# Designing a minibinder against a Campylobacter DUF234 protein

The surface this binder covers is mostly helical, a spread of leucine, isoleucine and phenylalanine side chains interspersed with charged and polar ones. It belongs to a DUF234 domain-containing protein from Campylobacter, and our 70-residue minibinder lays two helices across it. Nothing here is measured: every structure and every outcome is a prediction.

The target sequence: MRFFFYFIYPNLNLVAMKKHNELIEIIQENLEKYQSFTFELLCKEFLAKKLKVNQVYSFWNYYHEIDLYYHENNFCVLGEVKFKERKICKNILNTLKNKAKQLQIQPNLYVLFSKQGFSKELVLNKERNLLLYTLDDFDFLIKD

The starting binder: EELEELIDEFIDNLKKQLQTRLKMYKEEKDDDDDDDEEKEEFIRWIIFLLFIYIRLKKFRRWWRRRRRRN

Predicted structure:
């Protein structure tokens, strides 16, 4: 809701004149410094659509941060999002598993989103309850 | 002037641009000769366009529900 009233409504003349690229440039200039945040929001939307749920959350308390969190109907998912990082290696998954252990949860799925991809070790030894996504997978978001 | 029609056209334009850029990204992914700065900018634009696309679709869904109640 805030997106529309911040960016689209003040520039409806550009939309009406079909100057879409000009409006996109205005929005890009205002959001450039929040790129990791926008990527994280996209990953939440992707995962929500994939799981067929209304929303995926972030989790934060005094001790732990988890980028992607969903826990309803006896189904629990934990995930991490990495922007501008090196390839995701097994240590990221192990950290997430340790957070689950300390929170006394047993997730049904672990999900990792990476801009830079994944190590060969992680891909070749991929656990059955682990989902790995990159930008290649995001055409899923533009489907009906 | 119908707001929904203007938003629909913008969404369709974004979808076409995204389809083109995602196809180019998948085809170029095997090439390791590209300038890292150009590759980062290309990825950044895909992320921005996806973000705008998703936010506009959520607004359109909200707008359609509101109009039915009125």
């Amino acid at each position: 809701m805030r997106f529309f009233f911040y960016f689209i409504y003040p520039n409806l003349n550009l939309v009406a004149m079909k100057k879409h690229n000009e409006l996109i440039e205005i929005i890009q200039e205002n959001l450039e410094k929040y790129q990791s945040f926008t990527f994280e929001l996209l990953c939440k939307e992707f995962l929500a659509k994939k799981l067929k749920v209304n929303q995926v959350y972030s989790f934060w308390n005094y001790y732990h941060e988890i980028d992607l969190y969903y826990h309803e109907n006896n189904f629990c998912v934990l995930g991490e999002v990495k922007f501008k990082e090196r390839k995701i290696c097994k240590n990221i998954l192990n950290t997430l598993k340790n957070k689950a252990k300390q929170l006394q949860i047993q997730p049904n799925l672990y999900v990792l989103f990476s801009k830079q991809g994944f190590s060969k070790e992680l891909v070749l030894n991929k656990e059955r309850n682990l989902l790995l996504y990159t930008l290649d997978d995001f055409d899923f978001l533009i489907k009906d | 002037e119908e707001l929904e029609e203007l938003i629909d056209e913008f969404i369709d334009n974004l979808k076409k641009q995204l389809q083109t850029r995602l196809k180019m990204y998948k085809e170029e992914k095997d090439d390791d000769d590209d300038d890292d700065e150009e590759k980062e900018e290309f990825i950044r634009w895909i992320i921005f366009l996806l973000f705008i696309y998703i936010r506009l679709k959520k607004f359109r869904r909200w707008w359609r529900r509101r109009r039915r109640r009125n």

Every edit is made to the binder, and each design is built on and compared with the current lead, which at first is the starting binder.

1. What's the verdict on tryptophan 45 to histidine with tryptophan 62 to tyrosine? Neutral: predicted binding is about unchanged. In the second helix, Trp45 lies against the target's Ile24, Glu25 and Gln28, whereas histidine only hydrogen-bonds to Gln28. Tyr62 gives up the contact with target Met1. Neither tryptophan seems essential, but we keep the current lead.

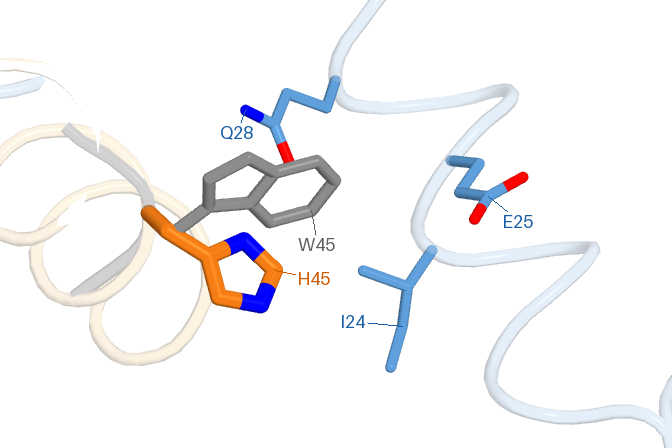
Tryptophan 45 to histidine beside target Ile24, Glu25 and Gln28, with the old side chain gray, the new one orange and target residues blue. The close-ups each come from a single predicted structure, whose polar contacts are dashed; the text counts only contacts that most of the models share.

2. Does predicted binding survive leucine 14 to methionine and lysine 57 to leucine intact? Yes, essentially intact, so the lead stays. Methionine, another flexible hydrophobic residue, takes over the first helix's contact with target Ile24. Lys57 only grazes target Lys143, so leucine has little to lose there.

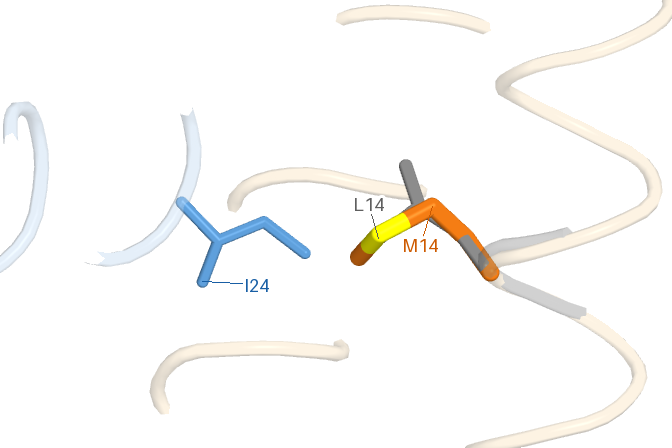
Leucine 14 to methionine, with target Ile24.

3. After asparagine 13 to phenylalanine and leucine 18 to glutamate, how well does this binder bind? Probably far less well, and no reliable pose emerges. In the lead, Asn13 rests on target His20 and Leu18 on target Ile142. A charge against that isoleucine is a plausible cause, though the two edits cannot be separated.

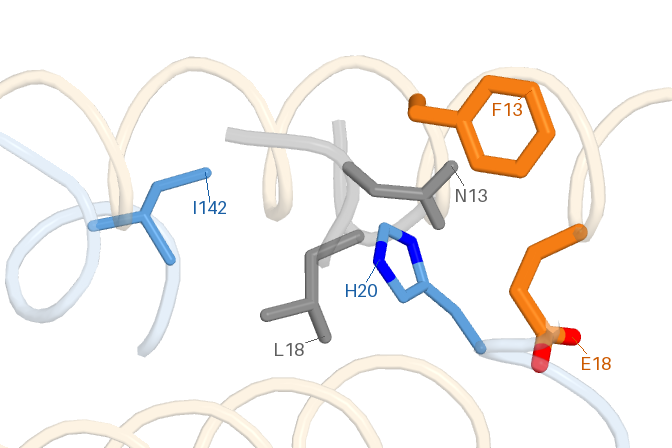
Asparagine 13 to phenylalanine and leucine 18 to glutamate, laid onto the earlier pose, with target His20 and Ile142.

4. Any binding benefit from glutamate 40 to tyrosine with phenylalanine 51 to glutamine? None. The pair is a large predicted liability, leaving the binder's placement uncertain. Tyrosine cannot reproduce Glu40's salt bridge to target Lys115. Phe51 sits among the target's Phe3, Leu31, Thr38 and Leu41, largely oily surroundings that would compensate a polar amide poorly for shedding water.

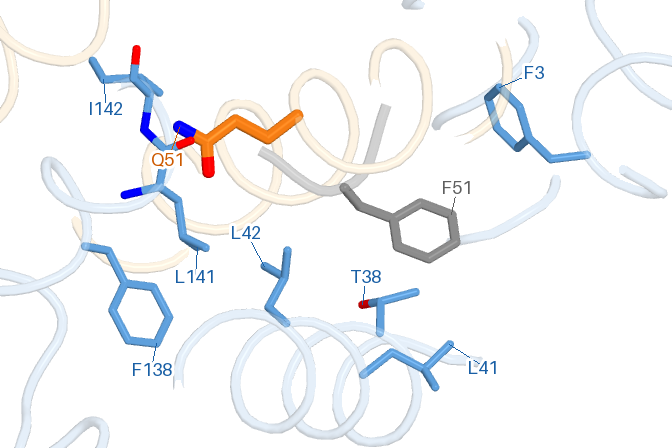
Phenylalanine 51 to glutamine, laid onto the earlier pose, amid target residues including Phe3, Thr38 and Leu41.

5. What's the verdict on asparagine 13 to glutamate with leucine 22 to asparagine? Unfavourable, with weaker predicted binding. Glu13 still meets target His20, and Asn22 replaces leucine's packing on target Asp139 with a hydrogen bond. However, the binder's Tyr25, Lys26 and Lys29 all stop packing against target Asp136. Perhaps one exposed hydrogen bond cannot repay that loosening.

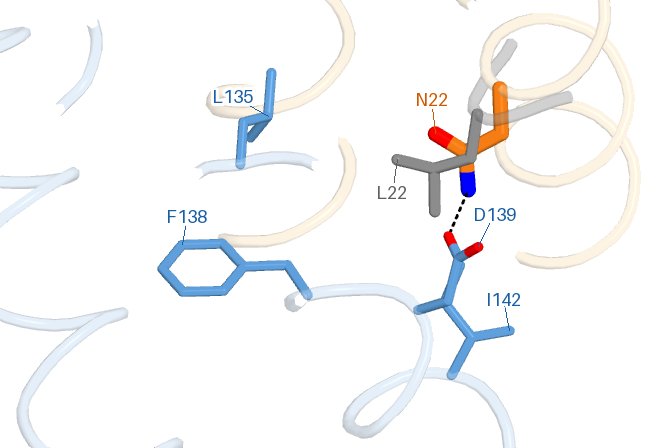
Leucine 22 to asparagine, with target Leu135, Phe138, Asp139 and Ile142.

6. Does predicted binding survive glutamate 9 to arginine, glutamate 40 to arginine, phenylalanine 48 to leucine and leucine 56 to glutamate intact? No, it weakens sharply, and the complex cannot be modelled with confidence. The two arginines put positive charge where glutamates pair with target Lys18 and Lys115. Position 48 shrinks beside target Gln28, Leu31 and Glu32, and position 56 brings a charge to target Phe3 and Ile8. Any of these could contribute.

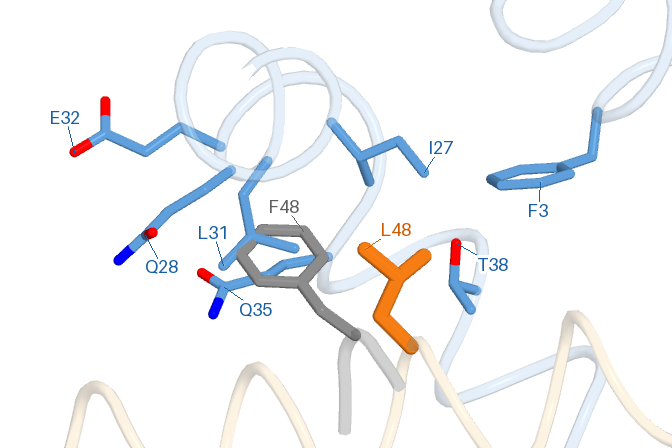
Phenylalanine 48 to leucine, near target Gln28, Leu31 and Glu32.

7. After leucine 6 to phenylalanine, asparagine 13 to alanine, isoleucine 43 to leucine and leucine 50 to asparagine, how well does this binder bind? Probably much less well, with no dependable pose. The first three alter contacts with the target's Ala16, His20, and Lys115 and Leu135, respectively. The likeliest culprit, by chemistry alone, is Asn50, since Leu50 nestles among the hydrophobic Leu42, Phe138 and Leu141 of the target.

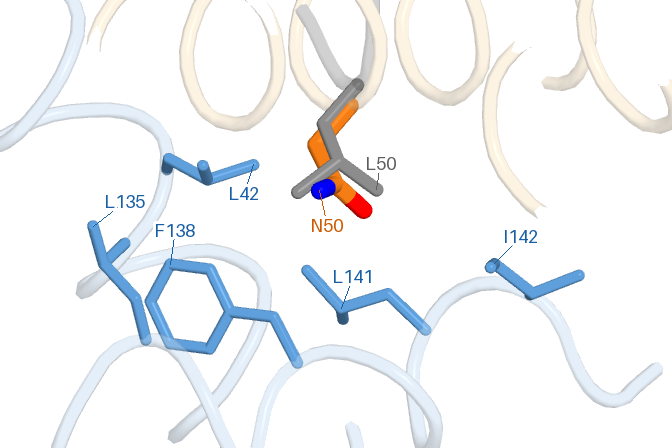
Leucine 50 to asparagine, amid target residues including Leu42, Phe138 and Leu141.

8. Any binding benefit from tyrosine 25 to phenylalanine with phenylalanine 48 to threonine? Yes, a predicted benefit, and this design becomes the current lead. Phe25 keeps the contacts with target Leu135 and Asp136 without the hydroxyl. Thr48 retains target Gln28 but lets go of Leu31 and Glu32. Nearby, binder Ile47 gains target Thr38, while binder Phe51 loses target Leu41. A smaller residue at 48 may let the helix settle differently, but the contacts do not clearly explain the gain.

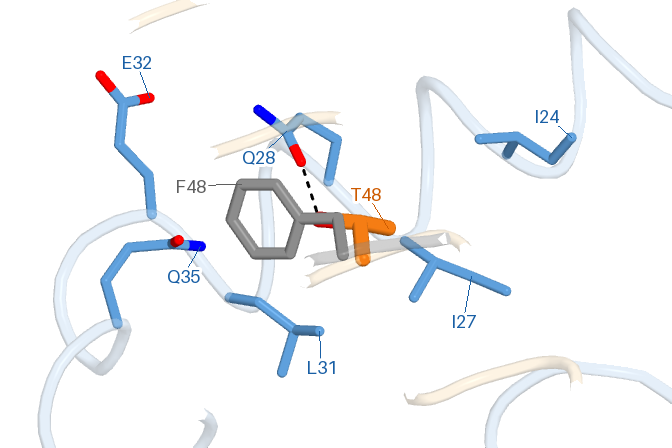
Phenylalanine 48 to threonine, near target Gln28, Leu31 and Glu32.

9. What's the verdict on arginine 44 to threonine with threonine 48 to leucine? Unfavourable: binding is expected to weaken. Thr44 scarcely reaches target Gln35, against which the long arginine packs, while Leu48 still touches target Gln28. Binder Ile47 loses target Thr38, and binder Tyr53 loses its hydrogen bond to the backbone of target Ile142. Either edit could be disturbing how the second helix sits.

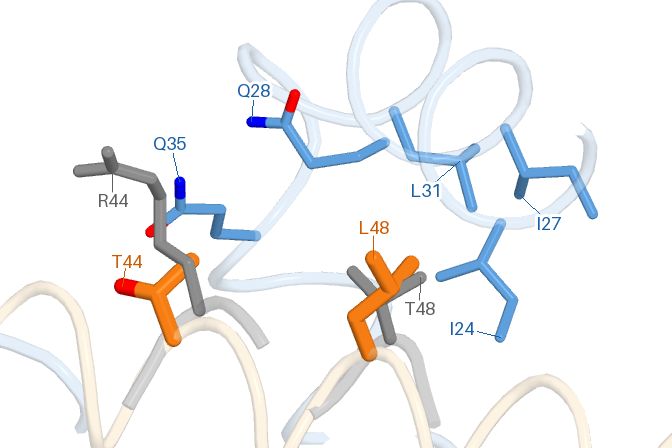
Arginine 44 to threonine and threonine 48 to leucine, near target Gln28 and Gln35.

10. Does predicted binding survive asparagine 13 to tyrosine and tryptophan 45 to arginine intact? Yes, at about the same level, so the lead stands. Tyr13 reaches target Ile24 as well as His20. Arg45 keeps target Ile24, forms a salt bridge with Glu25 and hydrogen-bonds to Asn21 and Gln28. Binder Gln17, though, loses its bond to target Asn21. More contacts need not mean a better design.

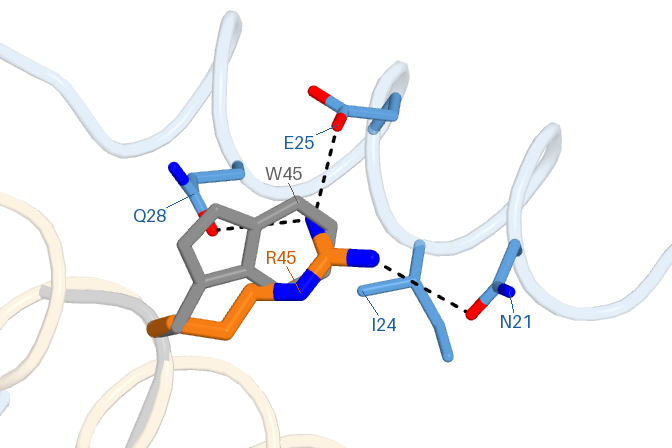
Tryptophan 45 to arginine, with target Asn21, Ile24, Glu25 and Gln28.

11. After phenylalanine 10 to arginine, phenylalanine 25 to methionine, glutamate 40 to glycine and leucine 56 to valine, how well does this binder bind? Probably far less well, and its pose shifts. Phe10 fits among the target's Val15, His20, Leu23 and Ile24, whereas arginine only brushes Met17 and Ile24. Met25 preserves the old contacts, but Gly40 drops the salt bridge to target Lys115, and Val56 falls short of target Phe3 and Ile8. Binder Leu3, Leu6 and Glu9 also lose their contacts, suggesting that the first helix has lost an anchor.

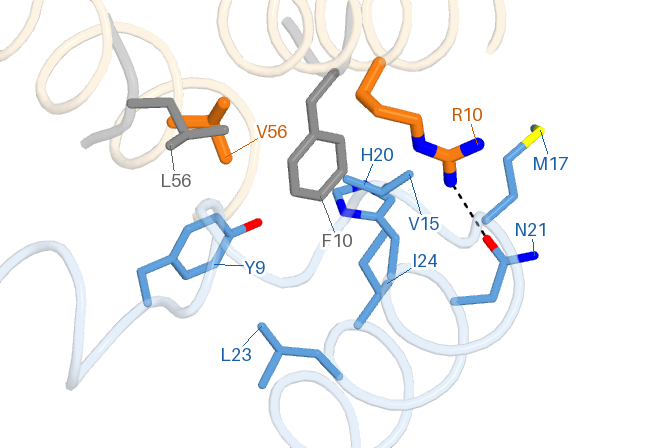
Phenylalanine 10 to arginine and leucine 56 to valine, with target residues including Val15, His20, Leu23 and Ile24.

12. Any binding benefit from glutamate 9 to aspartate with asparagine 13 to tyrosine? No predicted benefit, no harm, and no new lead. The shorter acid still pairs with target Lys18. Tyr13 spreads over the target's His20, Asn21 and Ile24 and hydrogen-bonds to Asn21, while binder Gln17 loses that bond, so this looks like an even trade.

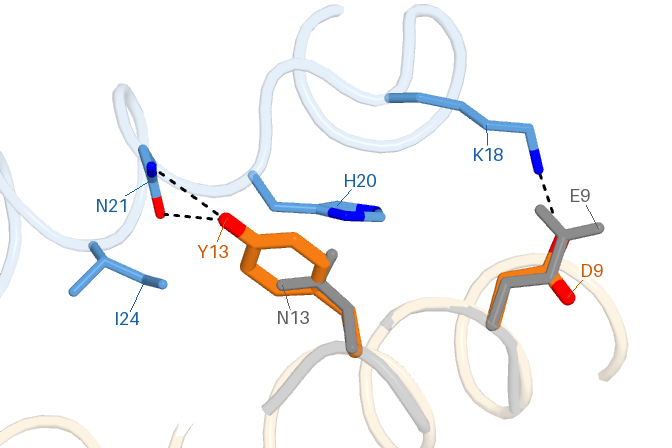
Glutamate 9 to aspartate and asparagine 13 to tyrosine, with target Lys18, His20, Asn21 and Ile24.

13. What's the verdict on asparagine 13 to tyrosine with isoleucine 47 to leucine? Neutral in the prediction, and the lead holds. Tyr13 makes the same trade again. Leu47 keeps target Phe83 but loses Thr38 and Phe39, and the binder's Tyr53 loses its backbone hydrogen bond. The contacts do not explain why these losses cost so little.

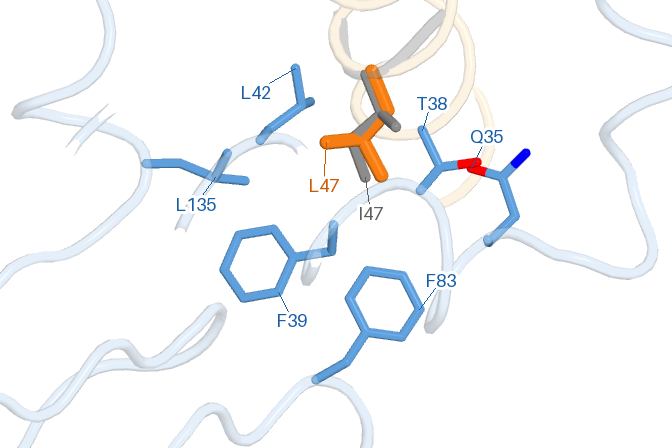
Isoleucine 47 to leucine, near target Thr38, Phe39 and Phe83.

14. Does predicted binding survive lysine 26 to arginine, tryptophan 45 to arginine, arginine 55 to glutamate and lysine 57 to arginine intact? Yes, and it improves, making this the current lead. Arg26 hydrogen-bonds to the backbone of target Asp136 and forms a salt bridge with Asp139. Arg45 pairs with target Glu25 and bonds to Gln28 while still covering Ile24. Arg57 turns a glancing contact with target Asp144 into a salt bridge, and Glu55 packs on target Phe3 as arginine does. Matching the target's acids plausibly helps, but no single edit can take the credit, and Arg45 brings no net gain in design 10.

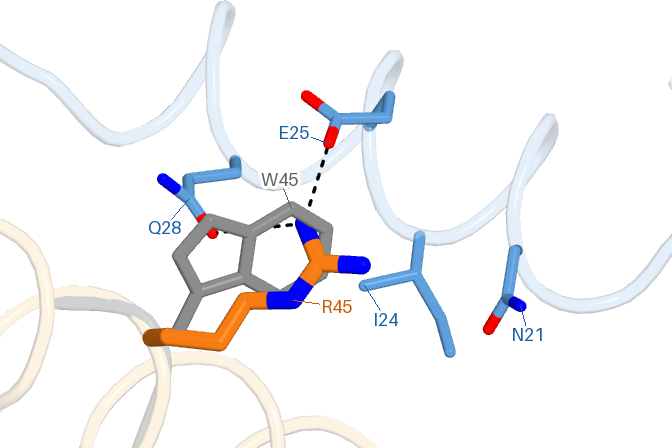
Tryptophan 45 to arginine, beside target Asn21, Ile24, Glu25 and Gln28.

15. After glutamate 55 to lysine and leucine 56 to arginine, how well does this binder bind? Probably far worse, and no convincing pose is found. Both positions touch target Phe3, and Leu56 also touches Ile8. Earlier leads carry a positive charge at 55, so suspicion falls on Arg56, which puts a charge against hydrophobic side chains.

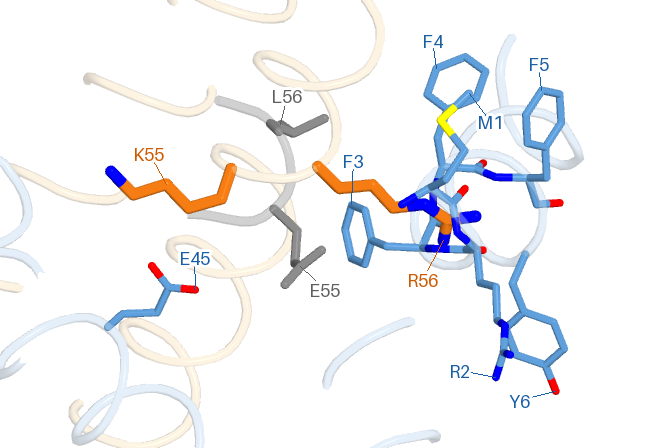
Glutamate 55 to lysine and leucine 56 to arginine, laid onto the earlier pose, near target Met1, Phe3, Phe4 and Glu45.

16. Any binding benefit from asparagine 13 to threonine, isoleucine 47 to leucine, phenylalanine 51 to glutamine and tryptophan 62 to valine? None. The predicted loss is large, and the pose is unresolved. Earlier designs tolerate changes at 13, 47 and 62. That points to Gln51, shared with design 4, which removes the ring lying against target Phe3, Leu31 and Thr38.

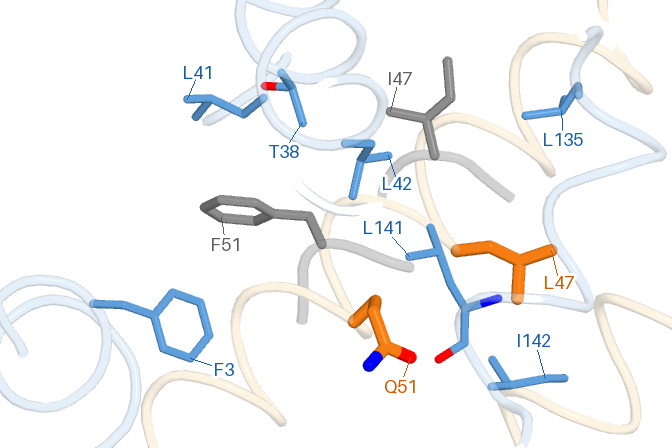
Isoleucine 47 to leucine and phenylalanine 51 to glutamine, laid onto the earlier pose, near target Phe3, Thr38 and Leu42.

17. What's the verdict on phenylalanine 10 to glutamine with phenylalanine 59 to valine? Strongly unfavourable, with much weaker predicted binding. Gln10 hydrogen-bonds to target His20 but abandons Leu23 and Ile24. Val59 keeps target Phe4 and loses Met1. The new polar bonds apparently cannot replace the surface that the two rings bury.

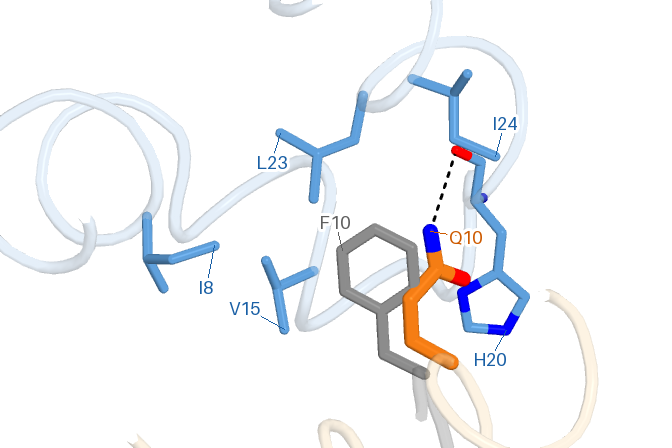
Phenylalanine 10 to glutamine, near target His20, Leu23 and Ile24.

18. Does predicted binding survive leucine 18 to tyrosine, leucine 50 to lysine, isoleucine 54 to leucine and phenylalanine 59 to leucine intact? No, it falls steeply, without a trustworthy pose. The edits at 18, 54 and 59 reshape side chains facing the target's Ile142, Glu45 and Leu141, and Met1 and Phe4, respectively. Lys50 would bury a charge among target Leu42, Phe138 and Leu141, making it the main suspect, as Asn50 is in design 7.

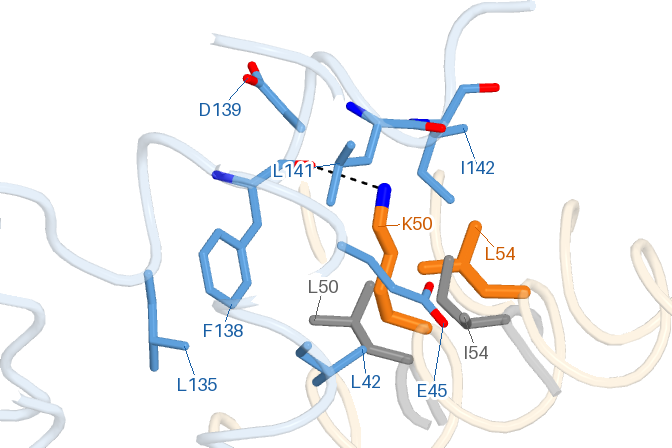
Leucine 50 to lysine and isoleucine 54 to leucine, near target Leu42, Glu45, Phe138 and Leu141.

The best design overall is design 14, which carries Phe25 and Thr48 from design 8 along with Arg26, Arg45, Glu55 and Arg57. It is predicted to bind far better than the starting binder, with a confidently modelled interface.

Its sequence: EELEELIDEFIDNLKKQLQTRLKMFREEKDDDDDDDEEKEEFIRRIITLLFIYIELRKFRRWWRRRRRRN

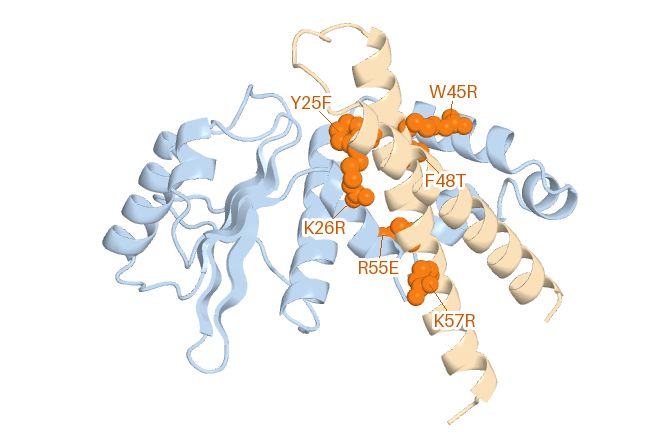
The final complex, with the target pale blue, the binder pale orange and side chains that differ from the start as orange spheres.

So what does this target want? The predictions favor hydrophobic anchors on the binder: Phe10 against target Leu23 and Ile24, Leu50 against Leu42, Phe138 and Leu141, Phe51 against Phe3 and Leu31, and Leu56 against Phe3 and Ile8. Binder Leu18 and Phe59 also look worth keeping.

Around those anchors, they favor complementary charge: acids at binder positions 9 and 40 for target Lys18 and Lys115, and arginines at 26, 45 and 57 for target Asp139, Glu25 and Asp144. Phenylalanine at 25 paired with a small threonine at 48 is preferred, while positions 13, 14 and 62 allow some variety.

Above all, the predictions argue against polar or charged side chains at the anchors, even ones that offer new hydrogen bonds. Since every design combines edits, each of these preferences remains an inference.